# Side-chain swaps in a minibinder against an ApeA N-terminal domain-containing protein

Our target was the ApeA N-terminal domain-containing protein from a Pseudomonas species.

Target sequence: MIDDFKRYLEHMPIKSDVSLSVLKGHLLIEELIWSLIRSKVVSSSELEKTRFSFEQLTYLARALSGDSGDSWVWDSVKKLNRIRNLLAHRLEPKNLNVKLSELYISIQKGLSEEKEISSIALVGELHWYLGALYLSLSARLHVKPKTLLGMSPEELAKIVLNE

Starting binder: MTKKEYIRQLRSKFRQAEAAIDRGDKEEARRIANEMIELQRQSGFKPDYLFYYLVGILLFLLK

This is the structural model for those sequences.
């Protein structure tokens, strides 16, 4: 049905601390990236015999998708990775709130550039921003059979009403 | 309708639908989710991320 959003909600706790939300969001995004890579390479099993850094995976995905331009989605993914690395290496990371704000601003600016009216009233909820990033990346990569952002309101109404 | 008022009403309906789910009234929650879709249609705005995110949460919870 809406496979990318179902996957996200199964794993993203809405009332979780920052560290767990960042870790889960990072893992969910890595999964999307691997889904693209697997769909584009002849033998994904050979690639999976070794480890790639997250940064290496992002550039491989950009190359394979033909999406080499600067975009808010890839900039935000990079910011998320930096925050995850910060949390992995420090018990009390300084500048965490600054880094989170930079991520929120990147996402909010990107949503504004795509003329999303919700960008004017975004709340400071981390899971909200991670959901926006995840769904936008999924739609951009076309890695799921159907993305939430591609559904018409009429199609949603049929699903909501069990039609 | 202004963008602010649309967002306010959308979030208000989401909270009502969430409360209906919390008390086990899935049929009421489905009705409210449909009202959110109708609100979006009547607004004259393009469907945006917030609309999809909130309706998507309700669909997930209503499974």
């Amino acid at each position: 049905m809406i496979d990318d959003f179902k996957r996200y909600l199964e794993h993203m706790p809405i009332k979780s601390d920052v560290s767990l939300s960042v870790l889960k969001g990072h893992l969910l995004i890595e999964e999307l990236i691997w889904s693209l890579i697997r769909s584009k390479v002849v033998s994904s099993s050979e690639l999976e015999k070794t480890r790639f850094s997250f940064e290496q995976l992002t550039y491989l995905a950009r190359a394979l998708s033909g999406d080499s331009g600067d975009s808010w989605v890839w900039d935000s993914v990079k910011k998320l990775n930096r925050i995850r690395n910060l949390l992995a290496h420090r018990l009390e990371p300084k500048n965490l709130n600054v880094k989170l704000s930079e991520l929120y601003i990147s996402i909010q600016k990107g949503l504004s550039e795509e003329k999303e009216i919700s960008s004017i009233a975004l709340v400071g909820e981390l899971h909200w921003y991670l959901g926006a990033l995840y769904l936008s990346l999924s739609a951009r990569l076309h890695v799921k059979p159907k993305t939430l952002l591609g559904m018409s309101p009429e199609e949603l109404a049929k699903i909501v009403l069990n039609e | 309708m202004t963008k602010k008022e649309y967002i306010r009403q959308l979030r208000s309906k989401f909270r009502q639908a969430e409360a209906a789910i919390d008390r086990g009234d899935k049929e009421e929650a489905r009705r409210i989710a449909n009202e959110m879709i109708e609100l979006q249609r009547q607004s004259g705005f393009k469907p945006d991320y917030l609309f999809y995110y909130l309706v998507g949460i309700l669909l997930f919870l209503l499974k």

Nothing was measured at the bench; every structure and every effect on binding came from a model's prediction.

## Phenylalanine 14 to valine

We begin in the binder's first helix, where swapping phenylalanine 14 to valine sharply reduced predicted binding. Phe14 had no steady contact with the target, yet the mutant could not be placed with confidence. The contacts offered no explanation, though the ring may have supported the binder's own fold. The starting design remained the incumbent, the best so far.

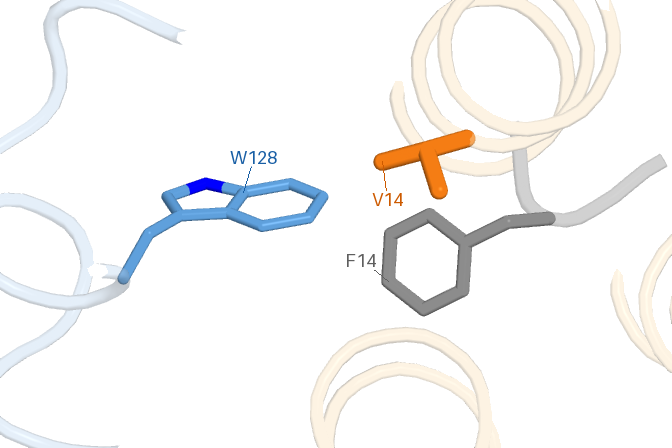
Phenylalanine 14 to valine near the target's Trp128, with the old side chain gray, the new one orange and target residues blue. Only one of the repeated predictions is pictured each time, with dashes for its possible hydrogen bonds; a bond that most other predictions lack is treated as absent in the text.

## Arginine 30 to asparagine, glutamine 40 to phenylalanine

Arginine 30 to asparagine, together with glutamine 40 to phenylalanine, lowered predicted affinity. On the binder's second helix, Arg30 had hydrogen-bonded to the backbone of the target's Val160, while Gln40 only grazed its Pro153. No reliable pose emerged, and either swap could have been responsible.

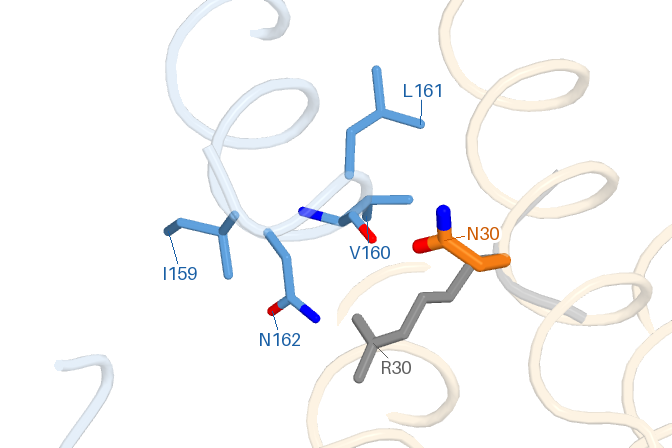
Arginine 30 to asparagine, overlaid on the earlier pose, near the target's Ile159, Val160 and Leu161.

## Glutamine 40 to isoleucine

On its own, glutamine 40 to isoleucine was predicted to be damaging, and left the binder's position uncertain. A faint touch on the target's Pro153 hardly explained that. Perhaps this spot at the rim suited a polar side chain better than a greasy one.

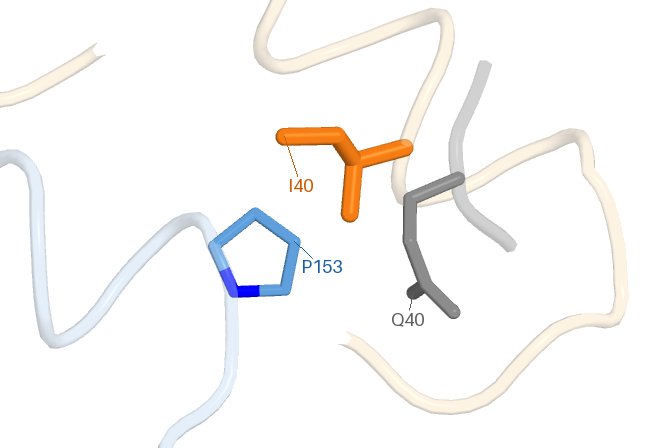
Glutamine 40 to isoleucine beside the target's Pro153.

## Tyrosine 6 to isoleucine

With tyrosine 6 to isoleucine, the binder was less likely to bind, by the model. Tyr6, in the first helix, had rested against the target's Ile117. The mutant had no dependable pose, but a shorter, branched side chain may have been a poor stand-in for the broad ring.

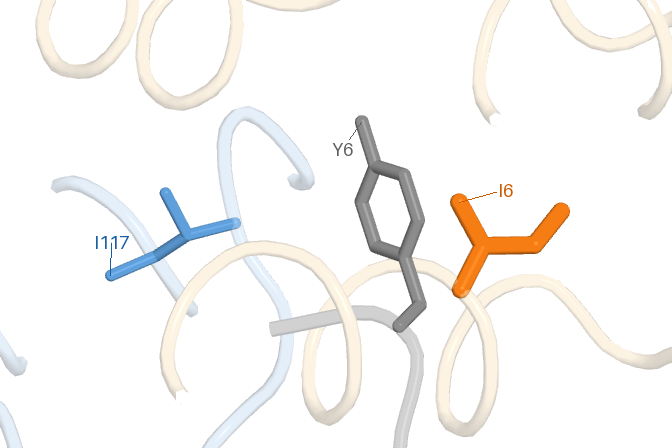
Tyrosine 6 to isoleucine beside the target's Ile117.

## Arginine 30 to lysine

Arginine 30 to lysine left predicted binding essentially unchanged. The hydrogen bond to the target's Val160 backbone disappeared, and Lys30 found no lasting partner. The binder's Ala33, Asn34 and Ile57 also lost their packing on the target's Val160, Leu161 and Leu9, respectively. Those contacts seemed dispensable, but with nothing gained, the incumbent stayed.

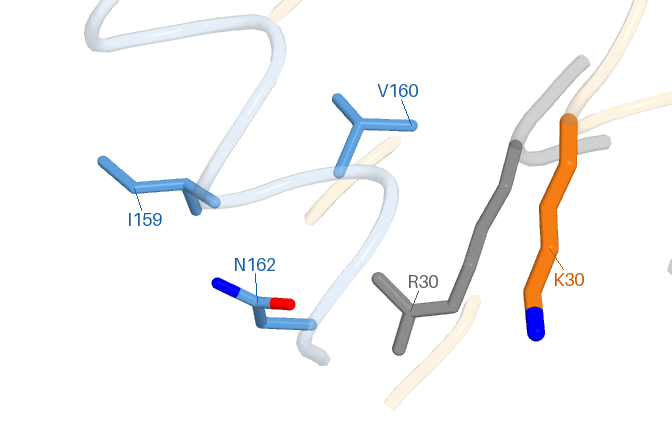
Arginine 30 to lysine near the target's Ile159, Val160 and Asn162.

## Tyrosine 52 to phenylalanine, phenylalanine 60 to valine

Now to the third helix, where predicted affinity fell with tyrosine 52 to phenylalanine plus phenylalanine 60 to valine. Tyr52 had nestled against the target's Leu148, Leu149 and Leu156 and hydrogen-bonded to its Met151 backbone. Phe60 had covered the target's Lys6, Leu9 and Glu10. Removing a hydroxyl or removing a ring could each explain the poorly defined complex.

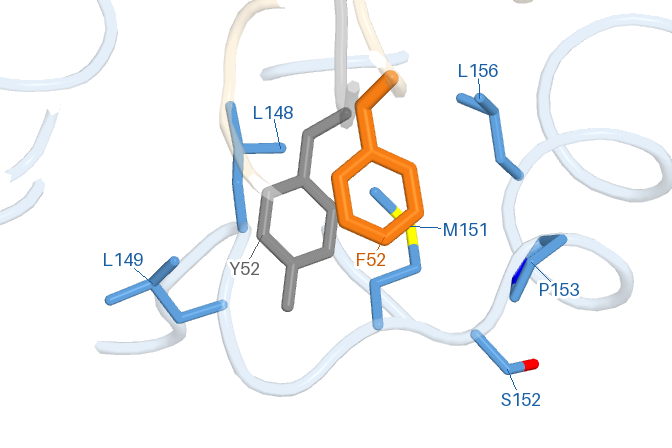
Tyrosine 52 to phenylalanine among the target's Leu148, Leu149, Met151 and Leu156.

## Tyrosine 49 to aspartate

Swapping tyrosine 49 to aspartate reduced predicted binding. From the start of the third helix, Tyr49 had lain against the target's Trp128, Gly131, Ala132 and Leu135, with hydrogen bonds to the backbone of Trp128 and Ala132. The model could not settle on a pose, plausibly because a charge is costly to bury on such a nonpolar patch.

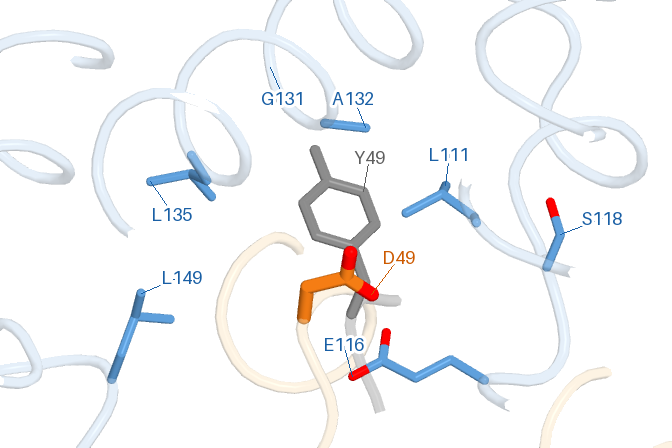
Tyrosine 49 to aspartate near the target's Gly131, Ala132 and Leu135.

## Isoleucine 37 to tyrosine

Predicted affinity decreased with isoleucine 37 to tyrosine. From the second helix, Ile37 had fitted against the target's Pro153, Leu156, Ala157 and Val160. No trustworthy pose remained to inspect, but that hydrophobic surface may have preferred isoleucine's compact shape.

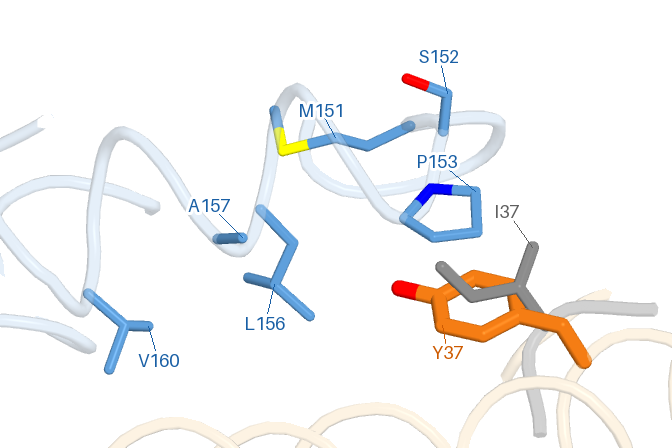
Isoleucine 37 to tyrosine facing the target's Pro153, Leu156, Ala157 and Val160.

## Alanine 33 to serine, tyrosine 53 to methionine

Alanine 33 to serine and tyrosine 53 to methionine were together predicted to be damaging. Ala33 had touched the target's Val160. Tyr53, in the third helix, had packed against the target's Phe5, His127 and Trp128 and hydrogen-bonded to His127. Methionine could not mimic that ring and hydroxyl, but the uncertain pose could not be pinned on one swap.

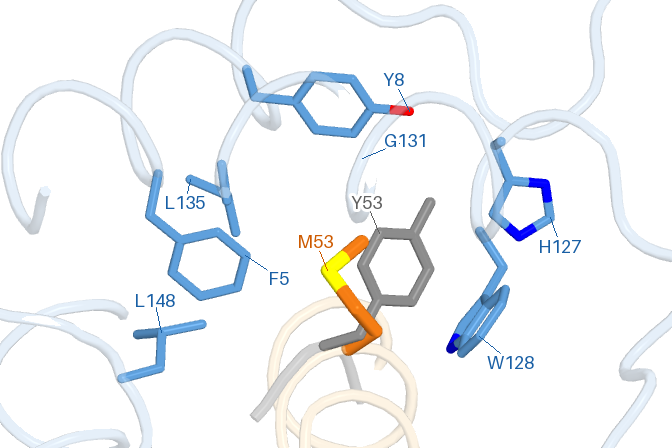
Tyrosine 53 to methionine among the target's Phe5, His127 and Trp128.

## Isoleucine 37 to methionine, phenylalanine 60 to isoleucine

Pairing isoleucine 37 to methionine with phenylalanine 60 to isoleucine lowered predicted affinity and gave no clear placement. Both swaps stayed hydrophobic, so shape may have mattered, whether against the target's Pro153 and Leu156 for the first or around its Leu9 for the second.

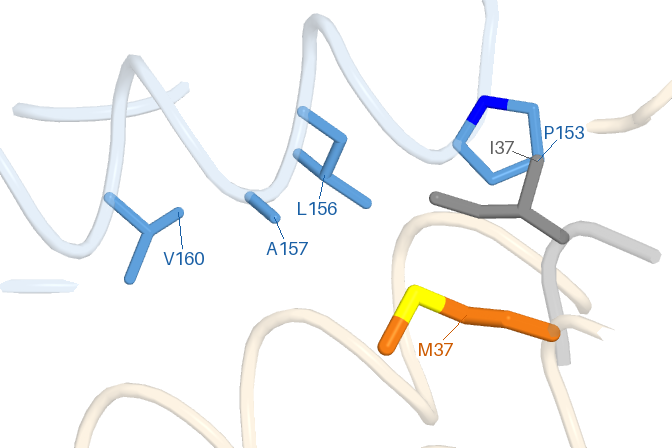
Isoleucine 37 to methionine facing the target's Pro153, Leu156, Ala157 and Val160.

## Aspartate 48 to isoleucine

Aspartate 48 to isoleucine made the binder far less likely to bind, by the model, with no convincing pose. In the loop before the third helix, Asp48 had touched the target's Ile117 and Ser118 and hydrogen-bonded to the Ser118 backbone. Aspartate often caps the start of a helix, so the swap may have cost local structure as well as that bond.

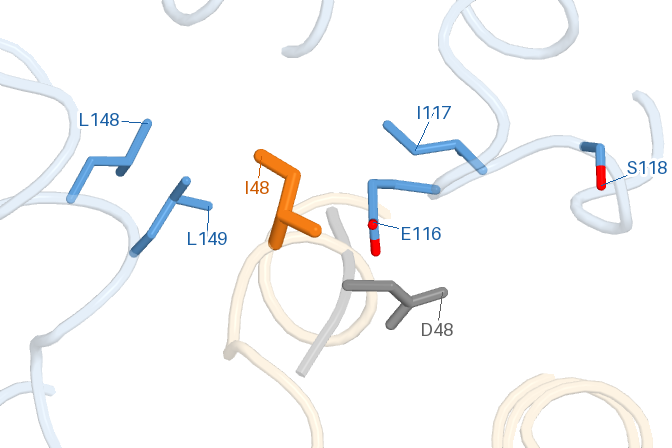
Aspartate 48 to isoleucine near the target's Glu116, Ile117 and Ser118.

## Phenylalanine 60 to leucine

Predicted binding was reduced by phenylalanine 60 to leucine, and the pose became unreliable. This swap isolated the position. Like valine and isoleucine before it, leucine lacked the flat ring that had spread across the target's Lys6, Leu9 and Glu10, suggesting that hydrophobicity alone was not enough.

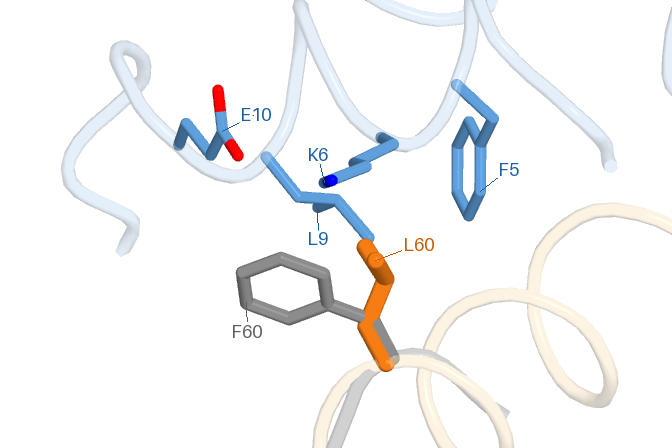
Phenylalanine 60 to leucine, overlaid on the earlier pose, near the target's Lys6, Leu9 and Glu10.

## Proline 47 to tryptophan, glycine 56 to valine

With proline 47 to tryptophan and glycine 56 to valine, predicted affinity fell steeply. Pro47, in the loop, had leaned on the target's Pro153, and Gly56, in the third helix, had just brushed its Phe5 and Leu9. Both swaps added bulk near the target, so crowding at either site might explain why the model found no firm pose.

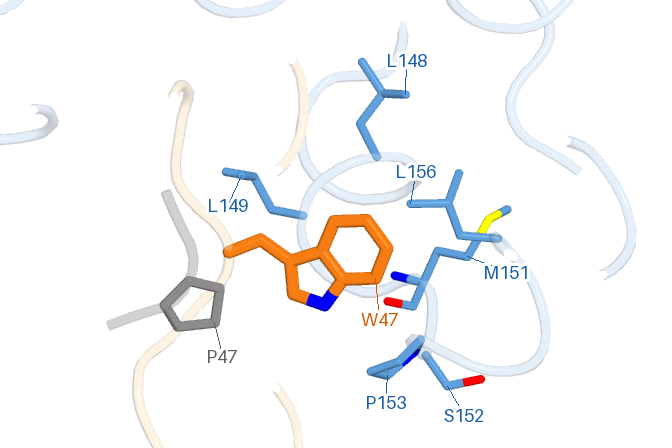
Proline 47 to tryptophan near the target's Leu149, Met151 and Pro153.

## Arginine 11 to lysine, isoleucine 57 to arginine

Arginine 11 to lysine, combined with isoleucine 57 to arginine, improved predicted binding. In the first helix, Arg11 had scarcely reached the target's Ala121, whereas Lys11 packed against its Trp128 and hydrogen-bonded to its Val123 backbone. In the third, Ile57 had touched the target's Phe5 and Leu9. Arg57 lay along Leu9 and Ile14 and hydrogen-bonded to the backbone of Leu9 and Met12. Arginine's long stem and polar tip seemed suited to a helix end with free carbonyls, though neither swap could be credited alone.

Elsewhere, the binder's Asp22 gained a salt bridge to the target's Lys15, and Phe51 and Tyr53 picked up its Pro153 and Tyr8. The binder's Arg30 and Ile37 let go of Val160, and Tyr49 of Leu135. This mutant became the incumbent, carrying both swaps forward.

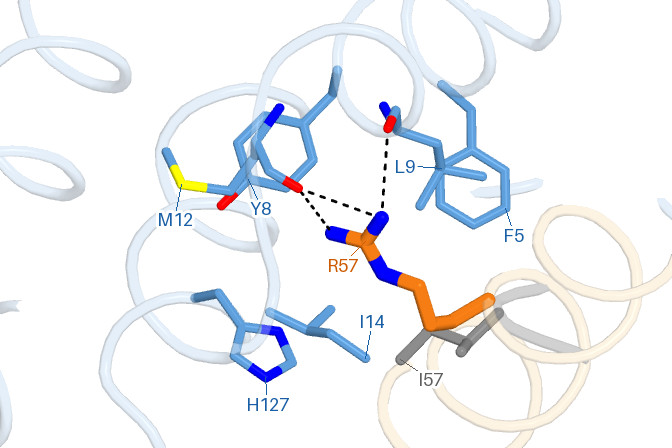
Isoleucine 57 to arginine near the target's Leu9, Met12 and Ile14.

## Tyrosine 53 to histidine, arginine 57 to lysine

Tyrosine 53 to histidine with arginine 57 to lysine was predicted to be severely damaging, and the binder could not be positioned reliably. Histidine offered a smaller ring to the target's Phe5, Tyr8, His127 and Trp128. Lysine kept the charge but lacked arginine's forked tip for bonding to the target's Leu9 and Met12 backbone. Either difference might have mattered.

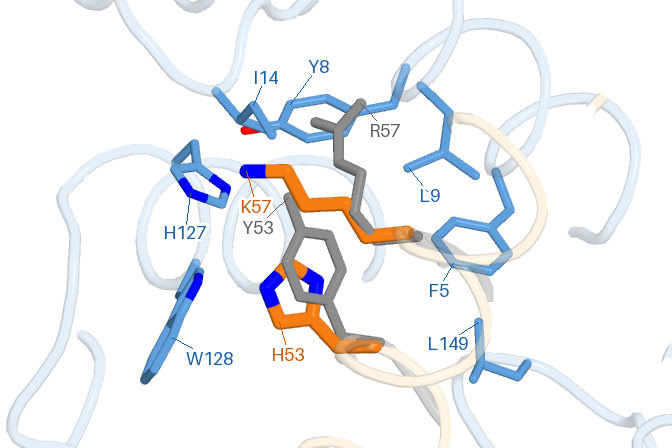
Tyrosine 53 to histidine and arginine 57 to lysine, overlaid on the earlier pose, near the target's Leu9, His127 and Trp128.

## Leucine 50 to tyrosine, arginine 57 to tyrosine

Predicted affinity decreased for leucine 50 to tyrosine plus arginine 57 to tyrosine, both in the third helix. Tyr50 kept leucine's contact with the target's Trp128 but lost Leu122. Tyr57 touched only the target's Ile14, giving up the Leu9 packing and the backbone hydrogen bonds. That looked like the greater loss, although the swaps were not separated.

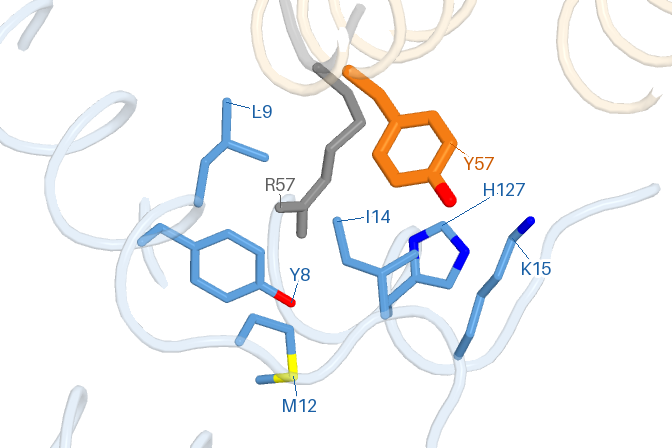
Arginine 57 to tyrosine near the target's Leu9, Met12 and Ile14.

## Tyrosine 49 to proline

Predicted affinity rose sharply with tyrosine 49 to proline. In the incumbent, Tyr49 had packed against the target's Gly131, Ala132 and Leu148 and hydrogen-bonded to the backbone of Glu116, Trp128 and Ala132. Pro49 gave up all those bonds and tucked against the target's Leu111, Ala132 and Leu149. Proline sits comfortably at the start of a helix and, unlike aspartate, is nonpolar, so it probably suited both the fold and the patch.

The binder's first helix also found new partners: Lys3 hydrogen-bonded to the target's Leu111 backbone, while Lys4 and Ile7 met its Glu114 and Glu113. Lys11 lost its bond to the target's Val123. This mutant took over as the incumbent.

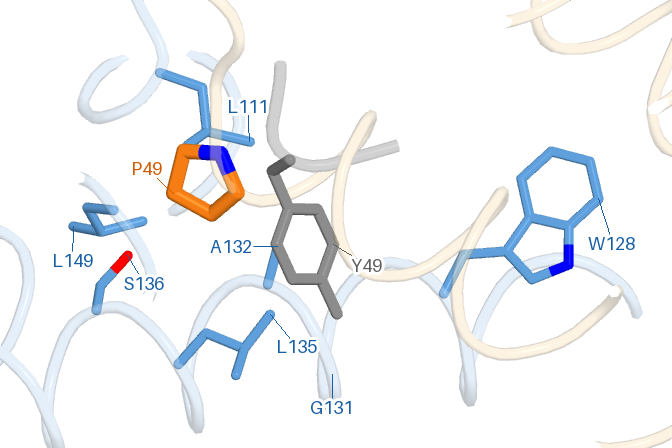
Tyrosine 49 to proline among the target's Leu111, Ala132 and Leu149.

## Lysine 3 to glutamate, lysine 11 to glutamate

Reversing charges, with lysine 3 to glutamate and lysine 11 to glutamate, greatly reduced predicted binding. In the incumbent, Lys11 had formed a salt bridge with the target's Glu125, hydrogen-bonded to Tyr129 and packed against Trp128. Glu11 touched only the target's Leu122, and Glu3 bonded to its Ser118 instead of Leu111. The binder shifted, losing its contacts with the target's Glu113 and Glu114. Repulsion from this acidic surface was a likely cause, through either swap or both.

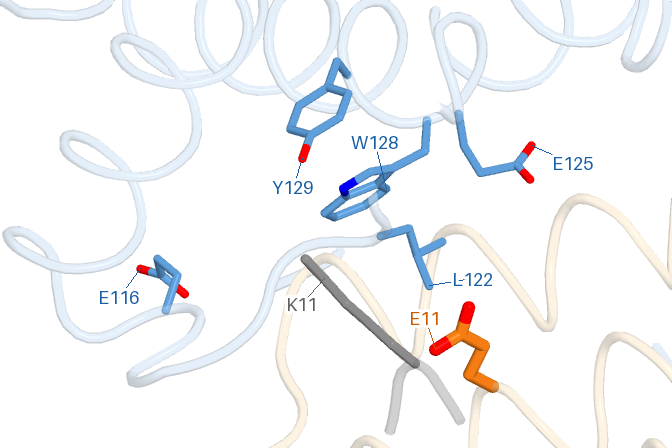
Lysine 11 to glutamate near the target's Leu122, Glu125, Trp128 and Tyr129.

## Tyrosine 53 to glutamine, leucine 59 to methionine

The mutant with tyrosine 53 to glutamine and leucine 59 to methionine was much less likely to bind, by the model. Gln53 lost tyrosine's contacts with the target's Tyr8, Leu9 and His127, touching Phe5 and Leu135 instead and bonding to the Trp128 backbone. Met59 kept the target's Val160 but traded Ala157 and Leu161 for Leu156 and Ile159. The pose moved, and the first helix left the target's Leu111, Glu113 and Glu114. Every replacement of Tyr53 had fared poorly, but always alongside another swap.

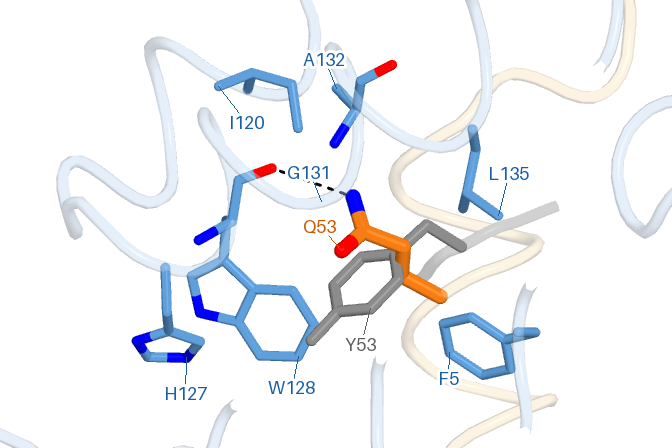
Tyrosine 53 to glutamine near the target's Phe5, His127, Trp128 and Leu135.

## What this target wanted

The best design carried arginine 11 to lysine, tyrosine 49 to proline and isoleucine 57 to arginine. Its predicted binding was far better than the starting design's, and its interface was modelled with confidence.

Final binder: MTKKEYIRQLKSKFRQAEAAIDRGDKEEARRIANEMIELQRQSGFKPDPLFYYLVGRLLFLLK

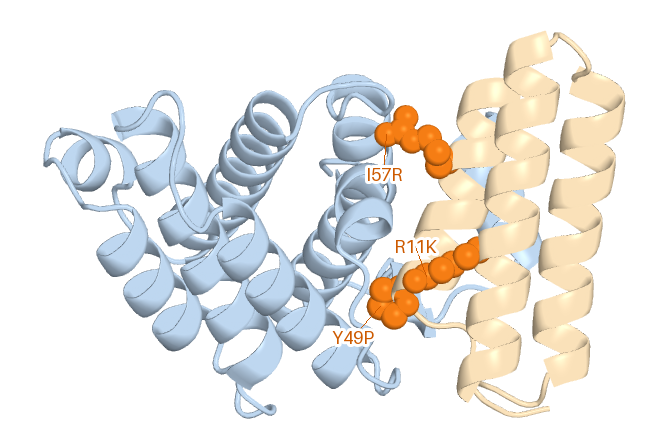
The whole final complex, with the target pale blue, the binder pale orange and the side chains that differ from the start as orange spheres.

The predictions favored an interface built on the binder's third helix. It began with a compact, nonpolar Pro49 against the target's Leu111, Ala132 and Leu149. Tyr52 and Tyr53 followed, offering rings for packing and hydroxyls for bonding to the target's Met151 backbone and His127. Further along, Arg57 reached the target's Leu9 and Met12 backbone, Leu59 met its Val160, and Phe60 laid a ring over its Leu9. Only the Pro49 and Phe60 preferences here rested on single swaps.

Around that helix, the predictions favored Phe14 on the target's Trp128, a compact Ile37 on its Pro153, and aspartate at binder position 48, even close to the target's Glu113. Complementary charges lined the edges: the binder's Lys11 and Arg15 with Glu125, Arg41 with Glu154, and Asp22 with Lys15.

They disfavored acidic side chains at binder position 49 or at 3 and 11 together, aliphatic replacements for the rings at 6, 14 and 60, greasy residues at 40 or 48, and added bulk at 37 or at 47 and 56 together.